# Fitting a nanobody to an exposed sheet of ketohydroxyglutarate aldolase

A protein surface that mixes nonpolar side chains with charges and exposed backbone poses a chemical problem: a binder must displace water from it without stranding polar groups. The site here, formed by strands and loops of ketohydroxyglutarate aldolase from Actinomycetes, was such a surface.

Target sequence: MDQNIMVTVEDAHQERIKAVADQLRAAGMRVRQVLPTIGVITGTVPESHRDAIDNVGGVARVEEQEAPRVPPPDAEIQ

Starting nanobody: QLQLVESGGGLVQAGGSMRLSCAASGTSGRLIFGWHRQAPGKQRELVARIDGDYTFYDDSVKGRFTISRDNTKNTVYLQMNSLKVEDTAVYYCAALLVSSDPSILLKVYWGQGTQVTVSS

Backbone model:
């Protein structure tokens, strides 16, 4: 089961974010975007490798980007 | 469409302080903010970034600059203290609109920039 994740890097200098992206790939992440302008890397990771992502040096935060796309049945009026 | 408007730049003497503001409009989505700067003849560089409790500062500004955000206004600030002539640059606000939709590539949005000039 693959999760879509967004990784915020600790050090957003161009050379450091590229190195972090390479390390994330080695840890099992399929990198989709490297956004050096804001220090963010996006992609997918198998659930079995999810914990390894947190242990990559230079990772400040990992969050899931995917939300359910199925409309709720008979949503309550609010 | 997401729009960013910077304010607060101007002329200041070395050792002085200045606060920049960047107001975001046109979205209710979650934003990650950064401040960049570009000095004459140099490449644009990330100065500071804020994403919730996680901040990044370039080494040249640590201890002197503070990035902060008013979560209720989609407004980010850069407090600049102990300013040096080397801080002279055009300062740009940048924002990433976070999306939970994996089919959409994320985009960074930019403001028009505000000049900061530090005189000795």
């Amino acid at each position: 089961m693959d999760q879509n994740i967004m990784v915020t890097v600790e050090d957003a200098h161009q050379e450091r974010i590229k190195a972090v992206a390479d390390q994330l790939r080695a840890a099992g992440m399929r990198v989709r975007q490297v956004l050096p302008t804001i220090g963010v890397i996006t992609g997918t990771v198998p659930e079995s490798h999810r914990d390894a992502i947190d242990n990559v040096g230079g990772v400040a935060r990992v969050e899931e980007q995917e939300a359910p796309r199925v409309p709720p049945p008979d949503a309550e009026i609010q | 469409q997401l729009q960013l408007v910077e304010s607060g730049g101007g002329l200041v003497q070395a050792g002085g302080s200045m606060r920049l503001s960047c107001a975001a409009s046109g979205t209710s989505g979650r934003l990650i903010f950064g401040w960049h700067r570009q000095a004459p003849g140099k490449q644009r560089e990330l100065v500071a970034r804020i994403d919730g409790d996680y901040t990044f500062y370039d080494d040249s500004v640590k201890g002197r600059f503070t990035i902060s955000r008013d979560n209720t206004k989609n407004t980010v600030y850069l407090q600049m203290n102990s300013l040096k002539v080397e801080d002279t640059a055009v300062y740009y606000c940048a924002a990433l609109l976070v999306s939970s939709d994996p089919s959409i590539l994320l985009k960074v949005y930019w403001g028009q920039g505000t000049q900061v000039t530090v005189s000795s």

Structures and outcomes alike were computed, and none came from an assay. Numbering runs sequentially along each chain and follows no antibody scheme. Each variant was made from the parent, the best design so far, and its mutations were carried forward only if it outperformed that parent.

## The CDR1 side of the interface and the CDR3 edge

G34F/L105V underperformed the starting design in silico by a wide margin. Binder Gly34 had only grazed target Ile38, while binder Leu105 had rested on target Arg32 and Gln33. The variant could not be placed reliably on the target. Phenylalanine may have lacked room at the glycine position, but neither mutation was tested alone.

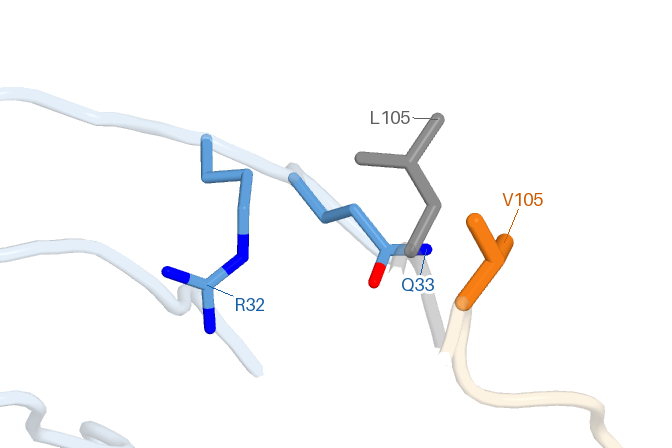
L105V beside target Arg32 and Gln33, with the old side chain gray, the new one orange and target residues blue. Dashes in these pictures mark polar contacts in a single prediction; the text follows the consensus of the predictions, so the two can differ.

R30Y/I32V underperformed. Binder Arg30 had formed a salt bridge with target Glu63, whereas tyrosine found no lasting partner. Shortening binder Ile32 to valine preserved contact with target Ile38 but lost Met6. Binder Asp51 and Tyr54 also let go of target Arg61, so both charge pairing and packing probably suffered.

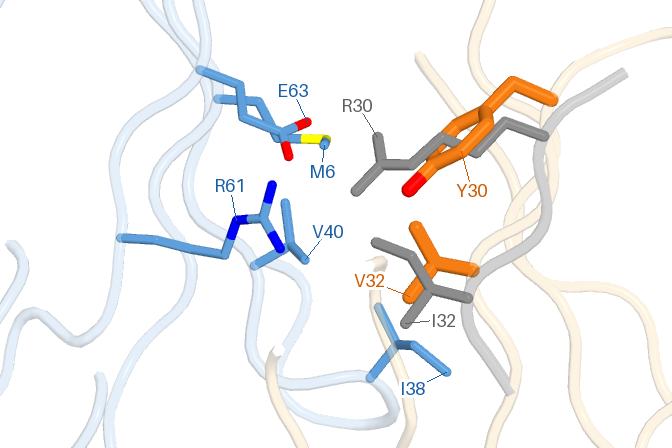
R30Y/I32V with target Met6, Ile38, Arg61 and Glu63.

## CDR2 and the charged rim

Y54H/F56H outperformed the starting design in silico and became the parent. Binder His54 lay against target Arg61, as tyrosine had. Binder Phe56 had spread across target Glu10, Asp11 and Ala12, whereas histidine packed only against Glu10 and hydrogen-bonded to its backbone. A polar ring plausibly suited this loop, although the gain belonged to the pair.

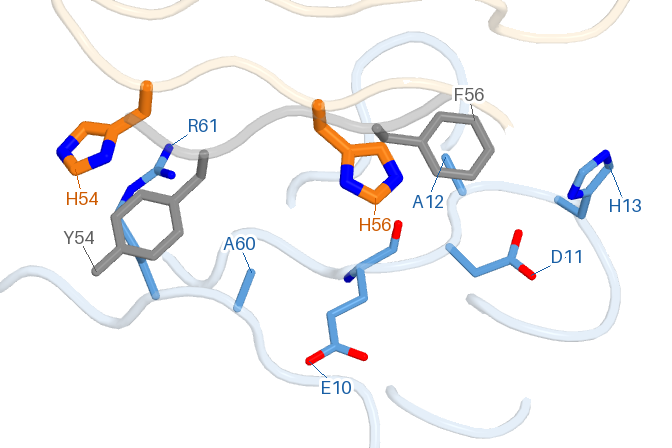
Y54H/F56H near target Glu10, Asp11, Ala12 and Arg61.

With D51Q/S100T, the design underperformed its new parent. Binder Asp51 had paired with target Arg61 while sitting near the like charge of Glu63. Glutamine exchanged that salt bridge for hydrogen bonds to target Thr8 and Glu63. In CDR3, binder Ser100 had shared a backbone hydrogen bond with target Ala67, which threonine merely brushed. Either lost interaction could have mattered.

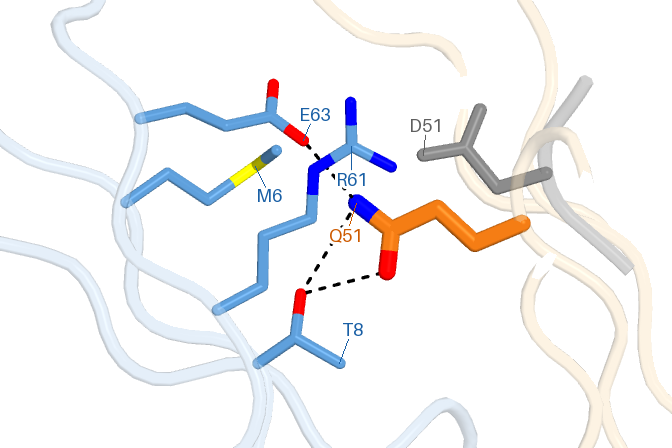
D51Q among target Thr8, Arg61 and Glu63.

R30H/S103Y also underperformed. Histidine, shorter than arginine and mostly neutral, reduced binder Arg30's salt bridge with target Glu63 to a faint contact. Binder residue 103 stayed peripheral, skimming target Arg32 as serine and Pro68 as tyrosine. The missing charge pair was the likelier cause, consistent with R30Y.

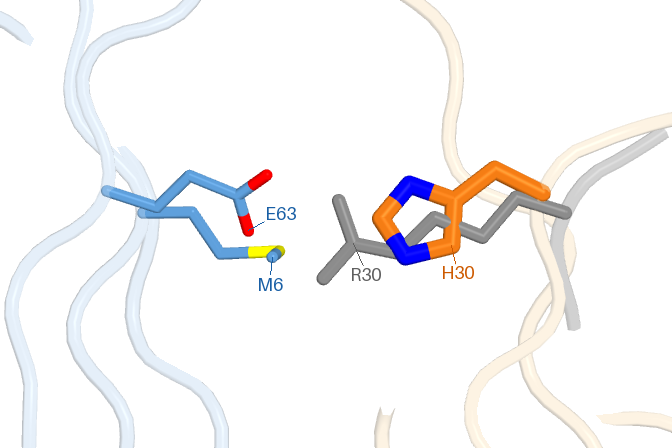
R30H next to target Met6 and Glu63.

## The nonpolar patch on the sheet

L96D/S100T underperformed severely in silico and yielded no dependable complex. Binder Leu96 had nestled among target Leu35, Ile38 and Val40, and binder Ser100 had bonded to the backbone of target Ala67. Because S100T had already appeared in a milder loss, suspicion fell on burying aspartate's charge among hydrocarbons.

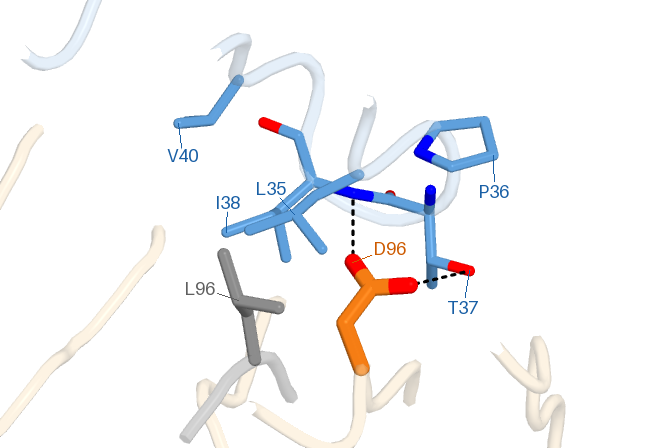
L96D facing target Leu35, Ile38 and Val40.

I32Q/L96F fell far below the parent. Binder Ile32 and Leu96 had both leaned on target Ile38, and the variant's own contacts were too uncertain to read. Glutamine may have been too polar for the patch, phenylalanine too bulky, or both.

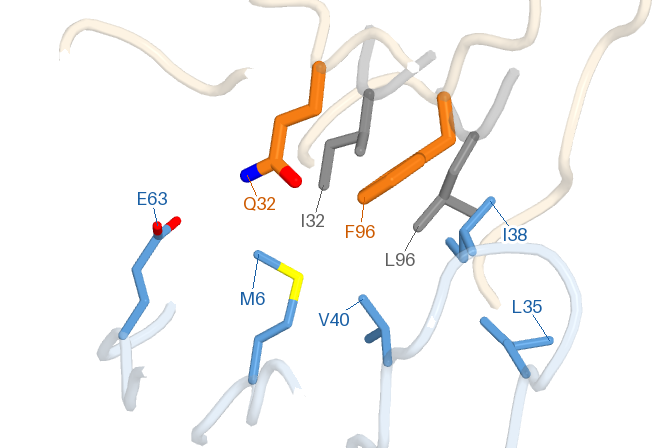
I32Q/L96F with target Met6, Leu35, Ile38 and Val40.

L96R/S103D likewise underperformed heavily, leaving the binder's position unresolved. Binder Ser103 had hardly reached target Arg32, so the more plausible problem was replacing binder Leu96 with a long, charged side chain against target Leu35, Ile38 and Val40.

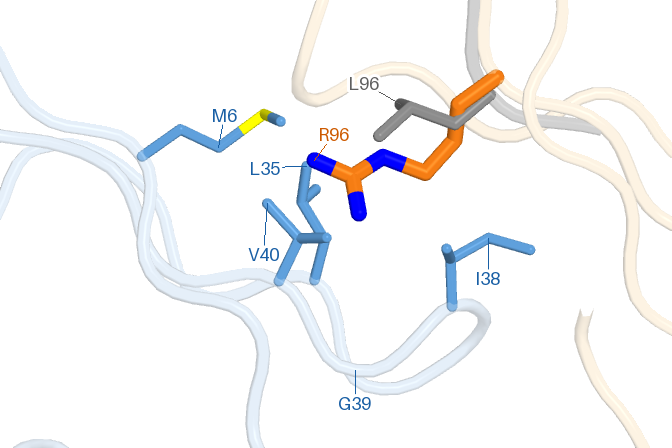
L96R laid onto the parent's pose, near target Leu35, Ile38 and Val40.

For R49I/L96M, the result was another steep drop, with no trustworthy placement. Binder Arg49 had packed against target Ile38 and hydrogen-bonded to the backbone of Val9 and Ile38, bonds that an isoleucine side chain cannot make. Methionine kept binder position 96 nonpolar, but might have fitted the patch less well than branched leucine.

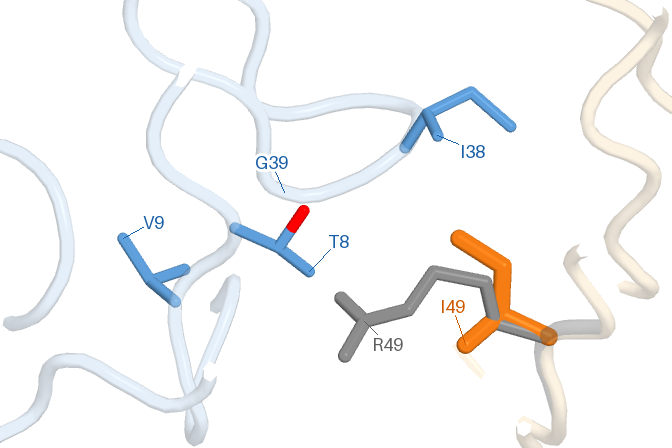
R49I laid onto the parent's pose, beside target Val9, Ile38 and Gly39.

I32Y/V98M underperformed in silico. As tyrosine, binder residue 32 left target Ile38 to lie on Met6 and hydrogen-bond to Glu63. Binder residue 98 touched target Met6 before and after. Binder Arg49 gained bonds to the backbone of target Glu10 and Gly39 but stopped packing against Ile38. The added hydrogen bonds apparently did not repay the altered packing.

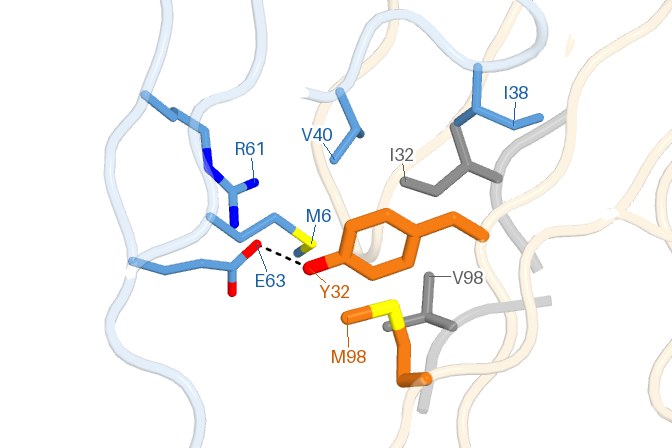
I32Y/V98M around target Met6, Ile38 and Glu63.

## The CDR2 and CDR3 flanks

H54R/L106M matched the parent, more or less, and was not kept. Binder Arg54 still lay against target Arg61, now bringing like charges together. Binder residue 106 retained its backbone hydrogen bond to target Gln33, while its side chain moved from target Leu35 to Met6 and Thr42. The effects may have been small or may have cancelled.

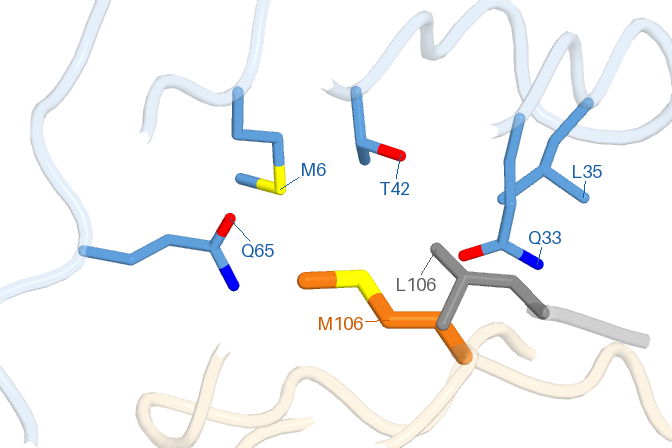
L106M with target Met6, Gln33, Leu35 and Thr42.

D51T/V108T underperformed. Threonine at binder position 51 surrendered the salt bridge to target Arg61, although binder Asp53 took up that pairing. Binder Thr108 preserved valine's contact with target Thr37 and added a hydrogen bond to it. Losing Asp51 may have hurt, as with D51Q, but these largely compensated contacts did not clearly explain the result.

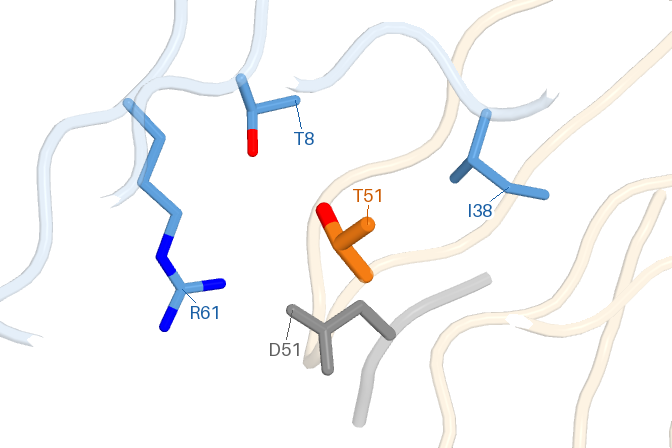
D51T near target Thr8, Ile38 and Arg61.

H54Y/L106Y outperformed the parent in silico and replaced it. The restored binder Tyr54 touched target Thr8 and Ala60 as well as Arg61. Binder Tyr106 kept the backbone bond to target Gln33, traded Leu35 for Met6 and Thr42, and hydrogen-bonded to Gln65. Methionine had reached the same surface without that last bond, so a ring with a polar tip may have suited it better. Neither mutation was isolated, however, and binder Arg49 also shifted its contacts.

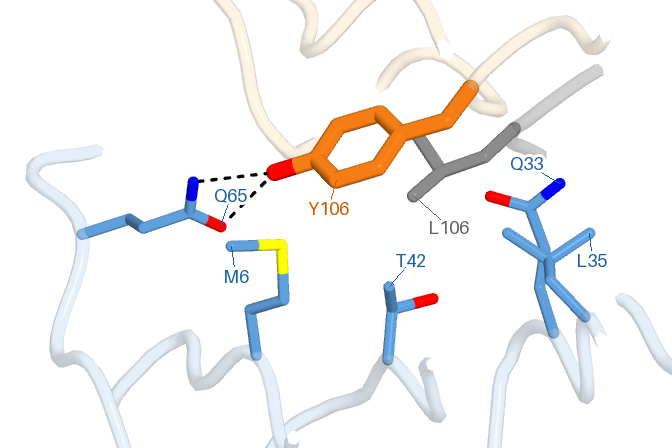
L106Y among target Met6, Gln33, Thr42 and Gln65.

## The CDR3 loop and its neighbors

I32Q/P102S greatly underperformed, and no reliable arrangement of the chains emerged. Binder Ile32 had covered target Met6 and Ile38. Binder Pro102 had sat against target Asn4, with a backbone hydrogen bond to target Arg32. Added polarity on the patch and a loosened loop were both plausible causes.

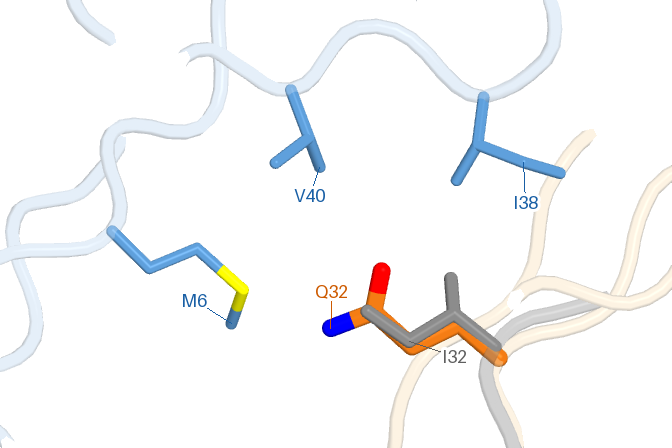
I32Q laid onto the parent's pose, with target Met6, Ile38 and Val40.

S99P/L105P outperformed in silico, and both prolines were carried forward. Binder residue 99 had no persistent target contact in either form. Binder Pro105 only grazed target Gln33, where leucine had packed against Arg32 and Gln33, while binder Tyr106 gained contact with target Leu35. Direct contacts explained little. Since proline restricts the backbone, the pair may have favored a useful loop shape.

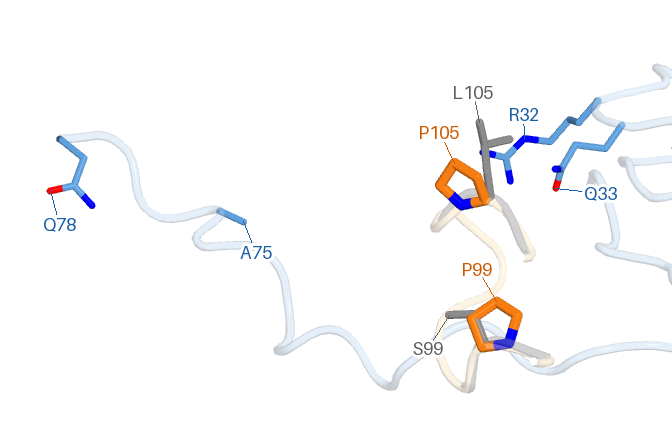
S99P/L105P with target Arg32, Gln33, Ala75 and Gln78.

P99S/Y106L, which restored two starting residues, underperformed by a large margin. Binder Ser99 scarcely met target Gln65. Binder Leu106 held on to target Gln33 and Leu35 but lost tyrosine's contacts with Met6, Thr42 and Gln65. Farther away, binder Leu46 and Arg49 lost interactions with target Ile38, and binder Tyr54 left target Arg61. This supported a role for the binder's Tyr106 without separating it from Pro99.

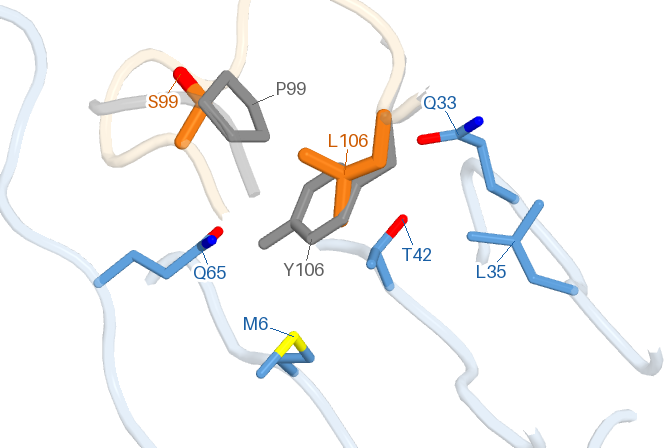
P99S/Y106L beside target Met6, Leu35, Thr42 and Gln65.

## The whole interface

The best design carried F56H/S99P/L105P/L106Y. It far outperformed the starting nanobody in silico, and its interface was predicted with confidence.

Final sequence: QLQLVESGGGLVQAGGSMRLSCAASGTSGRLIFGWHRQAPGKQRELVARIDGDYTHYDDSVKGRFTISRDNTKNTVYLQMNSLKVEDTAVYYCAALLVPSDPSIPYKVYWGQGTQVTVSS

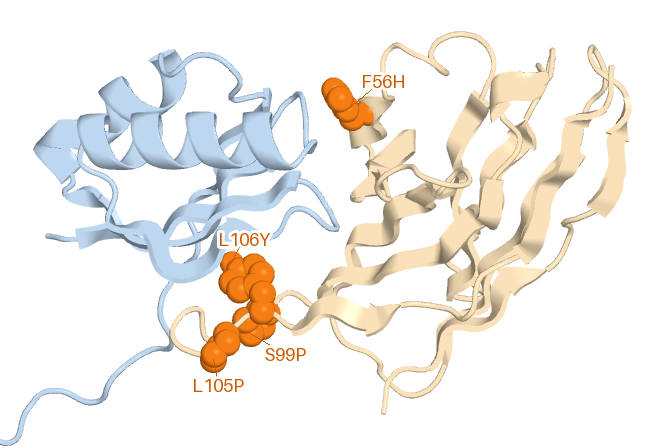
The final complex, with the target pale blue, the binder pale orange and the side chains of F56H/S99P/L105P/L106Y as orange spheres.

Because mutations came in pairs, each positional preference remained an inference. The predictions favored branched nonpolar side chains, binder Ile32 and Leu96, over target Met6, Leu35, Ile38 and Val40. Around that patch they favored complementary charges, with binder Arg30 facing target Glu63 and binder Asp51 facing target Arg61, and partners for the target's backbone in binder Arg49 and His56. Binder position 54 appeared tolerant. In CDR3, they favored Tyr106, which combined packing with a hydrogen bond, within a loop containing Pro99, Pro102 and Pro105.

The predictions disfavored variants that put charge or bulk at binder position 96, made position 32 smaller or more polar, enlarged Gly34, or removed Arg49 or Pro102. They also disfavored giving up the charged residues at the rim, even when new hydrogen bonds appeared in exchange.